Target, a barstar (barnase inhibitor) domain-containing protein from Bacillaceae: MSNEHESIIVIDVSNIYNAKELHLLLKEKLEFLDLYVENWDAFWDCITGFVCPLPNKMIFDGWSKFEKRLPRDTKIMKECLLDYNEEDRKDPEWKSEFLFN

Starting nanobody, numbered sequentially along the chain: QVQLQESGGGLVQAGGSLKLSCTASGLLFDFGEVGWFRQIARKKREFVASIFVSIGVTNYLDSVKGRFIISRDDAKNTLYLQMNSLKPEDTAVYYCAARDRGSYYYGVKPTTYWGQGTQVTVSS

Backbone model:
């Protein structure tokens, strides 16, 4: 587990075709616990908790086609990520940047 | 307004042990996550250890794994941090933290409550 909020992670969604694949990719890239339940409340709980804060920068590659394939899930995920920056949990000076390419 | 209180800090020689305690004005283990952070002077608070209360899963900062043990006693409403094999770099103010998780679907924001901290000083 990293203590540093200065990392960059690239998440390639070019080959993600359903919600299950999406949640498994997020679990892997963001190092969620093995007991992660694949839903957006669980995602929110993980990223706002003590153990798995988001890196400084997240880059989603393949976003435009991915958004068309999974419009509901991409909308909810983007909202969670943006709302994360409004959360004052540990250190208000450390917000994450999101790029949707 | 939940109040958290830490105790058990102090001065100890390197290689020694301390056990920190944390209790709360309300039921500590009704929170979703409870844990310990530490702050070394002029640095950002650093995660040390936590318990996900409902499933009992514990997590540790890599540098303290095998030396620190987080535990709970529900009957005493107390969270503990057993710190063994202490090193000078463990010197910090240690904070207890408790987190209400909230719910994204219902728009309930998570909230974290902090104690006032207890000083741990490890002499070389």

All structures and outcomes here were predicted rather than measured, and real binding may differ.

## Variant 1

V34→A/P110→L/T112→I left predicted binding about the same, and the starting sequence remained the working design. In the binder's CDR3, L110 kept proline's contact with target T48 but lost target W44, while I112 lay against target F50 as threonine had. Binder position 34 only grazed F50 either way.

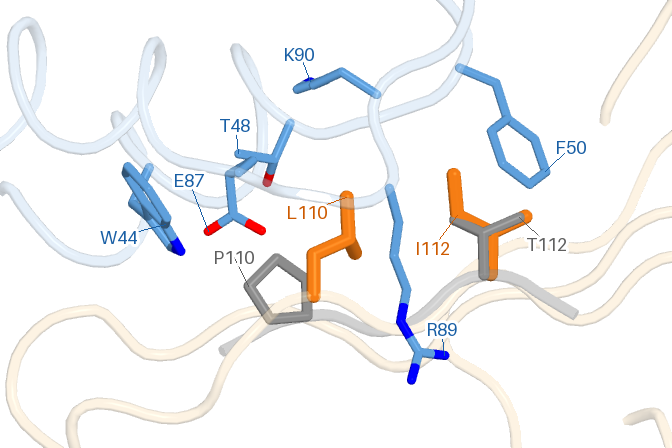
P110→L/T112→I near target W44, T48 and F50, with old side chains gray, new ones orange and target residues blue. Only one of the repeated predictions is pictured each time, with dashes for its possible hydrogen bonds; only those that persist from model to model count as bonds in the text.

## Variant 2

E33→D/A98→L/R99→A/Y104→R was predicted to weaken binding, and the nanobody could not be placed reliably. Binder E33 and R99 had held target F50 and hydrogen-bonded to the backbone of that segment, while Y104 had rested among target W44, E79, C80 and D83. Disturbing either patch could explain the result.

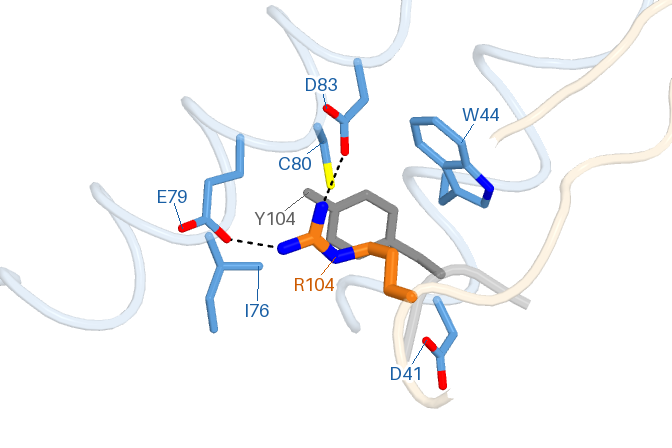
Y104→R among target D41, W44, C80 and D83.

## Variant 3

With V57→Y/A97→W, the modelled interface deteriorated and its geometry became uncertain. Binder V57 had touched target L35, and A97 had sat against target F50. There may have been too little room for large rings, especially in place of alanine.

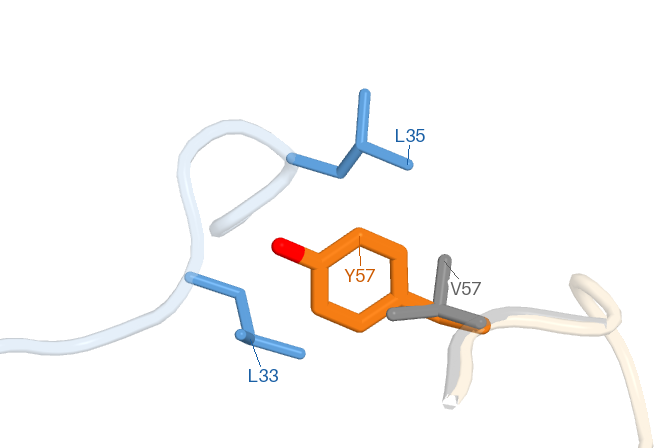
V57→Y near target L33 and L35, overlaid on the working design's pose.

## Variant 4

E33→K/F52→M/I55→S/Y105→G was predicted to bind worse, with no dependable placement. It reversed a binder charge beside target F50, altered the CDR2 residues covering target L33, L35 and V51, and removed a ring from target W40 and D41. No single cause could be separated out.

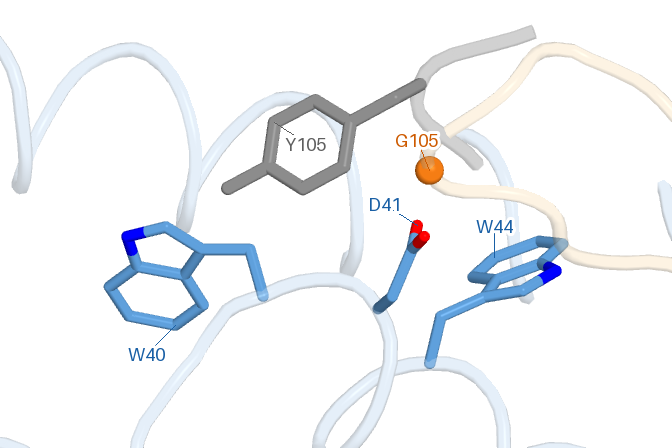
Y105→G near target W40 and D41, overlaid on the working design's pose.

## Variant 5

G32→N/S54→A/V57→I was predicted to strengthen binding and became the working design. The contacts did not explain why: binder positions 32 and 54 had no stable partner before or after, and I57 only brushed target L35, where valine had packed.

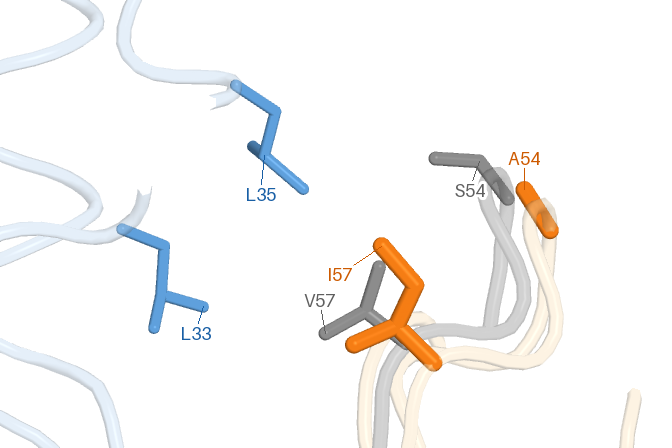
V57→I/S54→A beside target L33 and L35.

## Variant 6

The modelled interface improved with F52→Y/G102→P, and both replacements were kept. Binder Y52 preserved the contact with target L33. In CDR3, P102 settled against target W44 and D45, where glycine had made no lasting contact, and may also have stiffened the loop. Binder N32 gained a hydrogen bond to target D45.

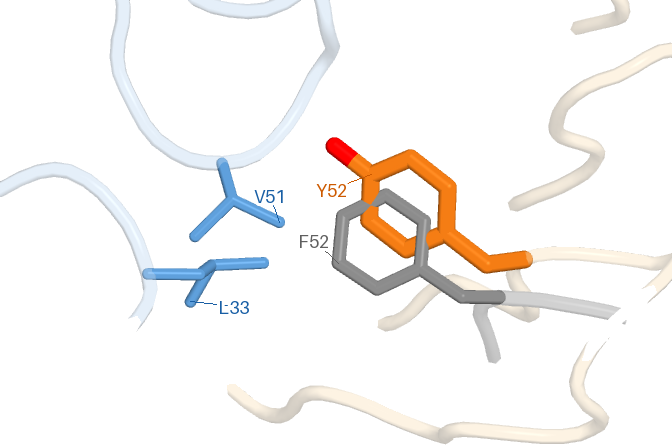
F52→Y beside target L33 and V51.

## Variant 7

N59→F/T112→Y made little difference to predicted binding and was not kept. Binder F59 reached target L33 as well as V51. Y112 retained target F50 and added hydrogen bonds to target R89 and the T48 backbone, so extra contacts alone did not ensure a gain.

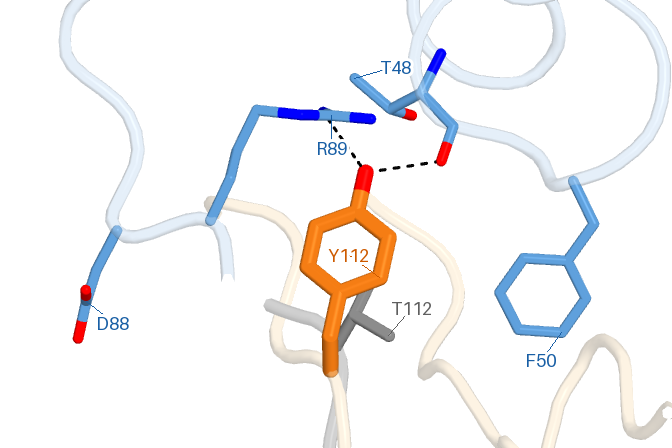
T112→Y near target T48, F50 and R89.

## Variant 8

D100→Y/Y105→F was predicted to bind better and was carried forward. Binder F105 kept the backbone hydrogen bond to target D41 and added packing against target W40 and I76, nonpolar neighbours that may suit a ring without a hydroxyl. Binder position 100 had no regular contact in either form, though an indirect contribution remained possible.

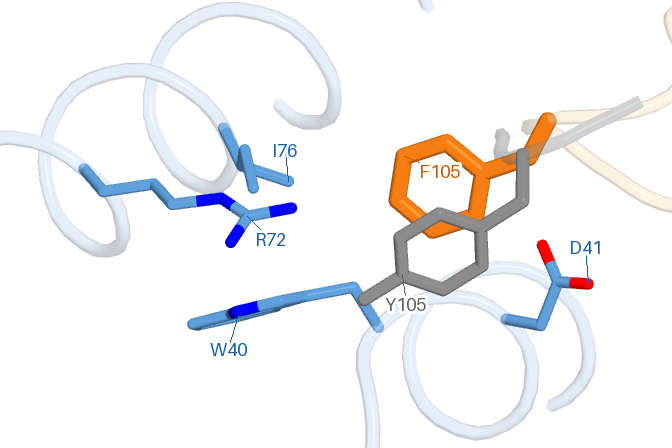
Y105→F among target W40, D41 and I76.

## Variant 9

G35→F/I57→M/P102→N was predicted to weaken binding greatly, leaving no reliable arrangement of the complex. Binder G35 had been just within reach of target F50, so a ring there may have crowded it. The proline that had lain against target W44 and D45 was also gone.

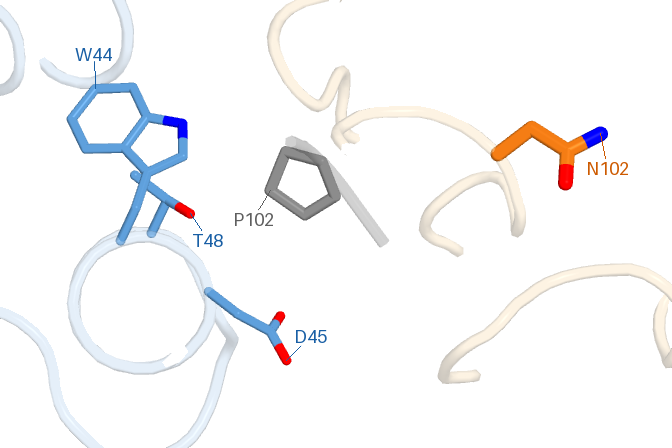
P102→N near target W44 and D45, overlaid on the working design's pose.

## Variant 10

The modelled interface deteriorated sharply with E33→F/S50→K/S103→G, and the binder's position became unclear. Its E33 and S103 had hydrogen-bonded to the target's F50 backbone and D41, respectively. Besides removing those polar side chains, the variant may have forced a lysine charge against nonpolar target F50 and V51.

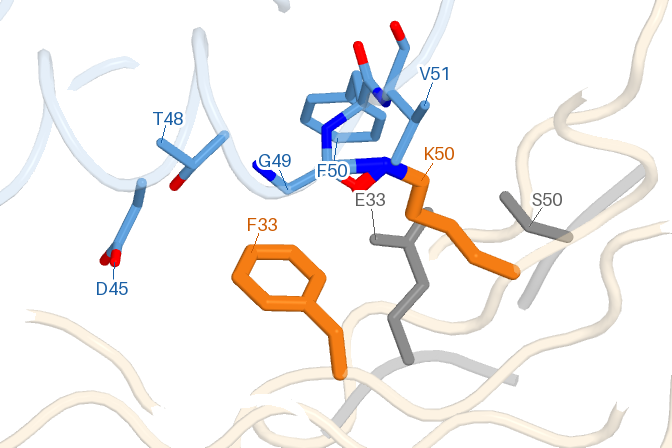
E33→F/S50→K near target G49, F50 and V51.

## Variant 11

Predicted binding held level with P102→G/Y106→D/K109→P/T112→I, so the working design stood. Binder G102 traded proline's packing for a backbone hydrogen bond to target D45, and P109 gave up the salt bridge to target E87. I112 extended from target F50 to R89 and W94, perhaps offsetting those losses.

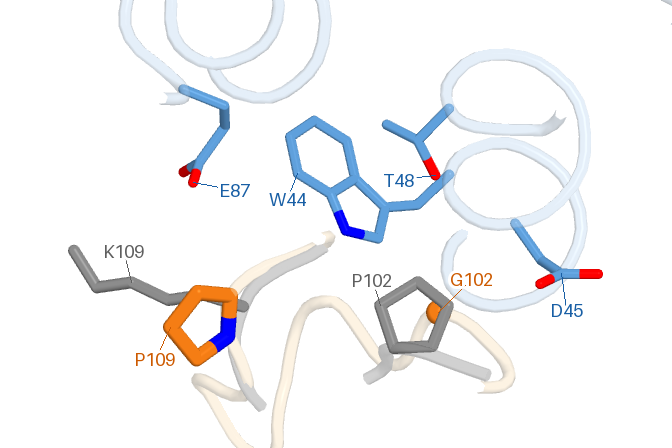
P102→G/K109→P near target W44, D45 and E87.

## Variant 12

Y52→E/R99→K/P102→A was predicted to bind far worse. Binder K99 preserved the salt bridge to target D45, but E52 scarcely reached target L33, and A102 lost the packing on target W44 and D45. Since variant 11 had tolerated losing proline, exchanging the CDR2 ring for a charge seemed the likelier cause.

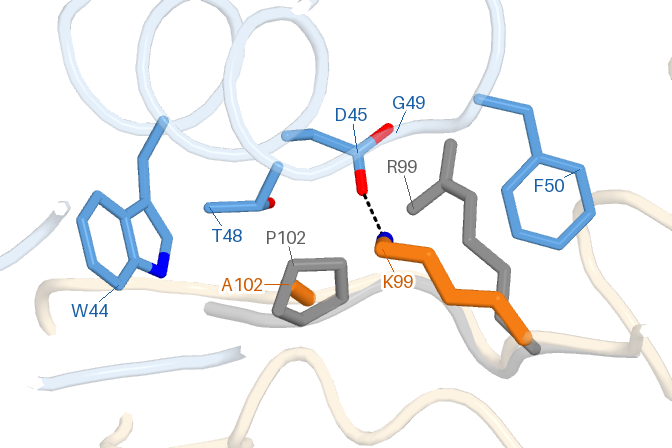
R99→K/P102→A near target W44, D45 and F50.

## Variant 13

Y104→R/F105→Y was predicted to weaken binding severely, and no trustworthy pose emerged. Earlier working designs had carried Y105, which pointed to binder position 104. A flexible, charged arginine probably could not reproduce tyrosine's fit against target W44 and C80, despite the acidic residues nearby.

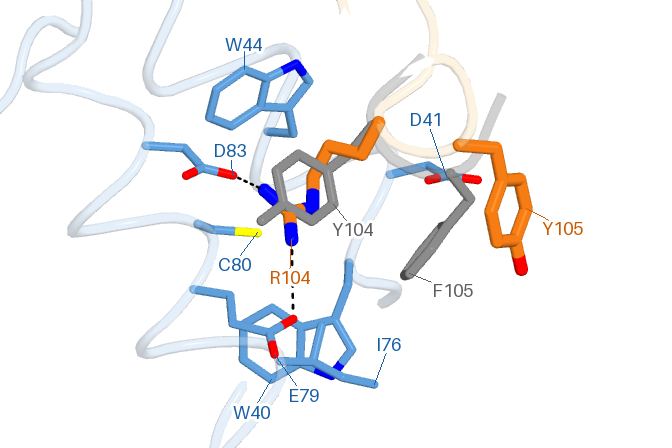
Y104→R/F105→Y among target W40, D41, W44 and D83.

## Variant 14

With F29→S/G107→R/K109→R/T112→I the modelled interface improved, giving a new working design. Binder I112 added target W94 to its F50 contact, R109 maintained the salt bridge to target E87, and positions 29 and 107 still lacked stable partners. I112 had also appeared in two neutral variants, so it could not take sole credit.

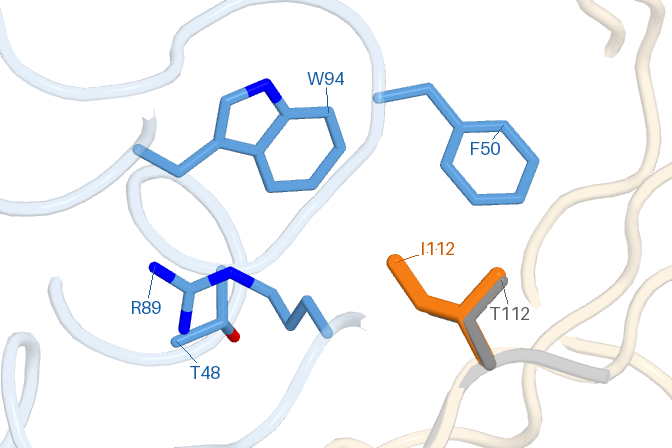
T112→I near target F50, R89 and W94.

## Variant 15

Y52→E/R99→V was predicted to bind much worse. Binder V99 still touched target F50 but lost arginine's salt bridge and hydrogen bond to target D45, and E52 again gave up the packing on target L33. Binder R101 took over the bonds to D45, apparently without making up the deficit.

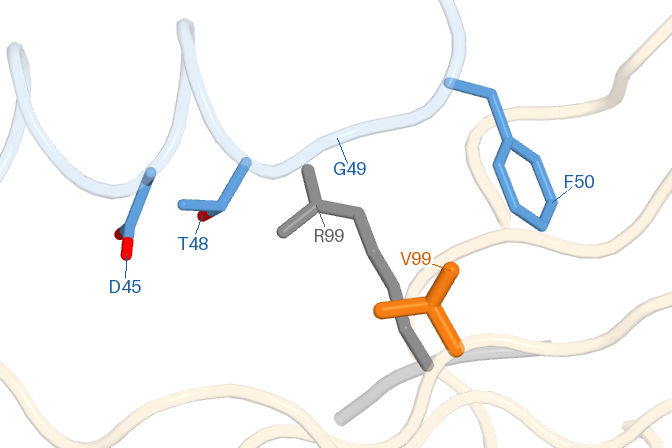
R99→V near target D45, G49 and F50.

## Variant 16

Under G35→K/S50→G/Y52→F, the modelled interface deteriorated badly and the pose was uncertain. F52 had served in earlier working designs, so suspicion fell on binder positions 35 and 50, both at the edge of target F50. As in variant 9, a long side chain at 35 may not have fitted.

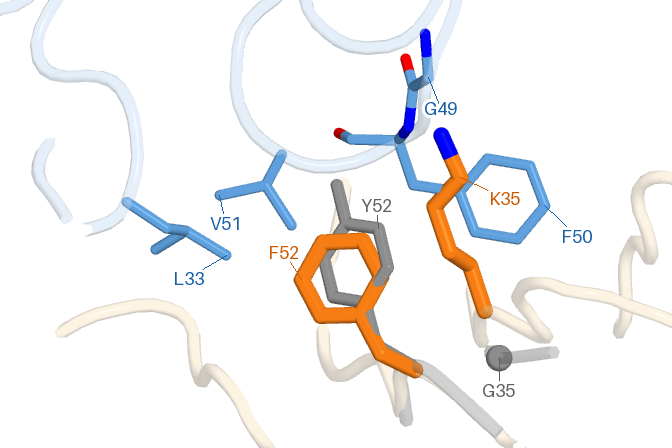
Y52→F/G35→K near target L33 and F50, overlaid on the working design's pose.

## Variant 17

S103→L/P110→L was predicted to weaken binding substantially. Binder L103 could not supply serine's hydrogen bond to target D41, L110 lost target W44, and R109's salt bridge to target E87 disappeared. L110 had been tolerated in variant 1, suggesting that the serine mattered more.

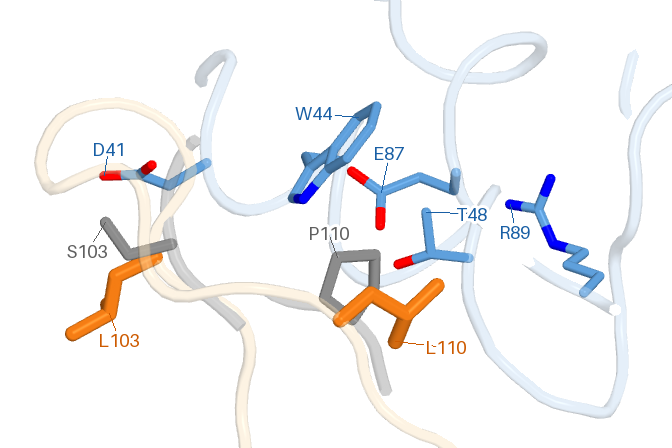
P110→L/S103→L near target D41, W44 and E87.

## Variant 18

The nanobody carrying I55→V/Y104→R/F105→Y was predicted to bind far worse. Its R104 formed a salt bridge with target D41 but abandoned tyrosine's contacts with target W44, E79, C80 and D83. Binder V55 and Y105 no longer engaged the target steadily. The new charge pair seemed a poor substitute for the lost packing.

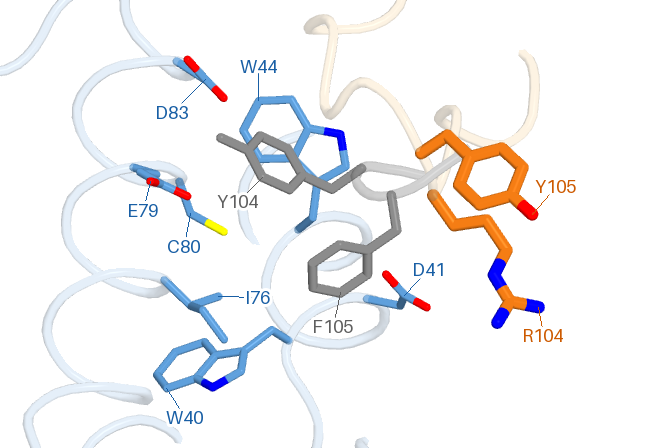
Y104→R/F105→Y near target D41, W44, I76 and D83.

## Variant 19

The modelled interface deteriorated steeply with E33→D/G35→S/Y52→D/I112→L. Binder D33 lost glutamate's hydrogen bond to the target F50 backbone, plausibly because it was too short. D52 left target L33, and L112 kept target F50 but not W94. Any of these losses could have contributed.

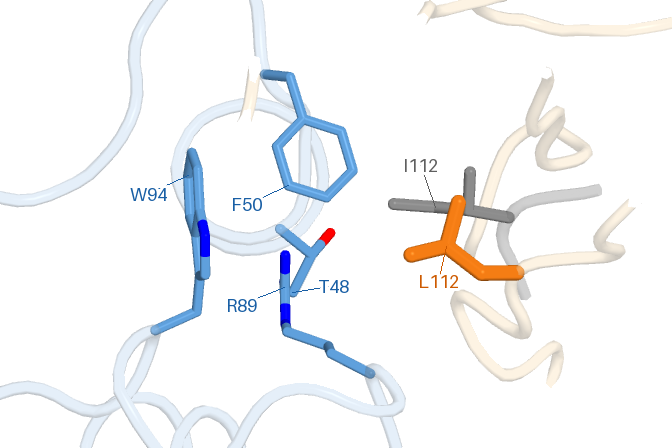
I112→L near target F50 and W94.

## Final design

Variant 14 was the best overall and was predicted to bind far better than the start. It had accumulated F29→S/G32→N/F52→Y/S54→A/V57→I/D100→Y/G102→P/Y105→F/G107→R/K109→R/T112→I.

Final sequence: QVQLQESGGGLVQAGGSLKLSCTASGLLSDFNEVGWFRQIARKKREFVASIYVAIGITNYLDSVKGRFIISRDDAKNTLYLQMNSLKPEDTAVYYCAARYRPSYFYRVRPTIYWGQGTQVTVSS

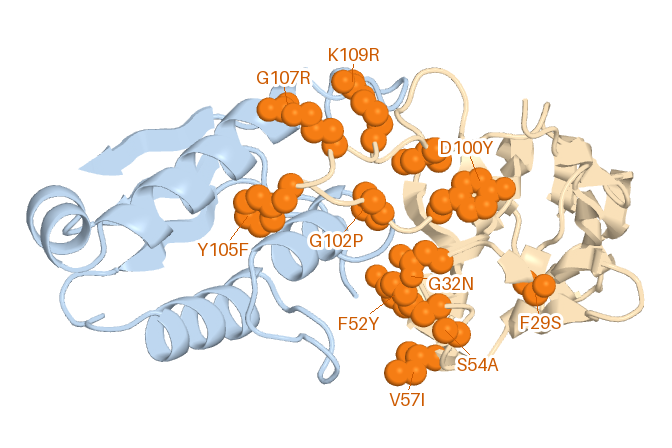
The final complex, with the target pale blue, the binder pale orange and side chains differing from the start as orange spheres.

## What the predictions favored

The predictions favored a close fit around target F50, supplied by binder E33, F37, F47, A97, R99 and I112, with glutamate reaching the target backbone. Beside this, they favored an aromatic residue at binder 52 against target L33, and retained nonpolar I55 against target L35.

On the target's helices, the preferred CDR3 placed prolines 102 and 110 against W44, a small hydrogen-bonding S103 at D41, Y104 between W44 and D83, and F105 against W40 and I76. Basic side chains at binder 99 and 109 paired with target D45 and E87.

Because replacements always came in groups, the warnings are inferences. The predictions disfavored arginine at binder 104, acids at 52, bulk at 35 and possibly 97, and the loss of E33, S103 or the positive charge at 99.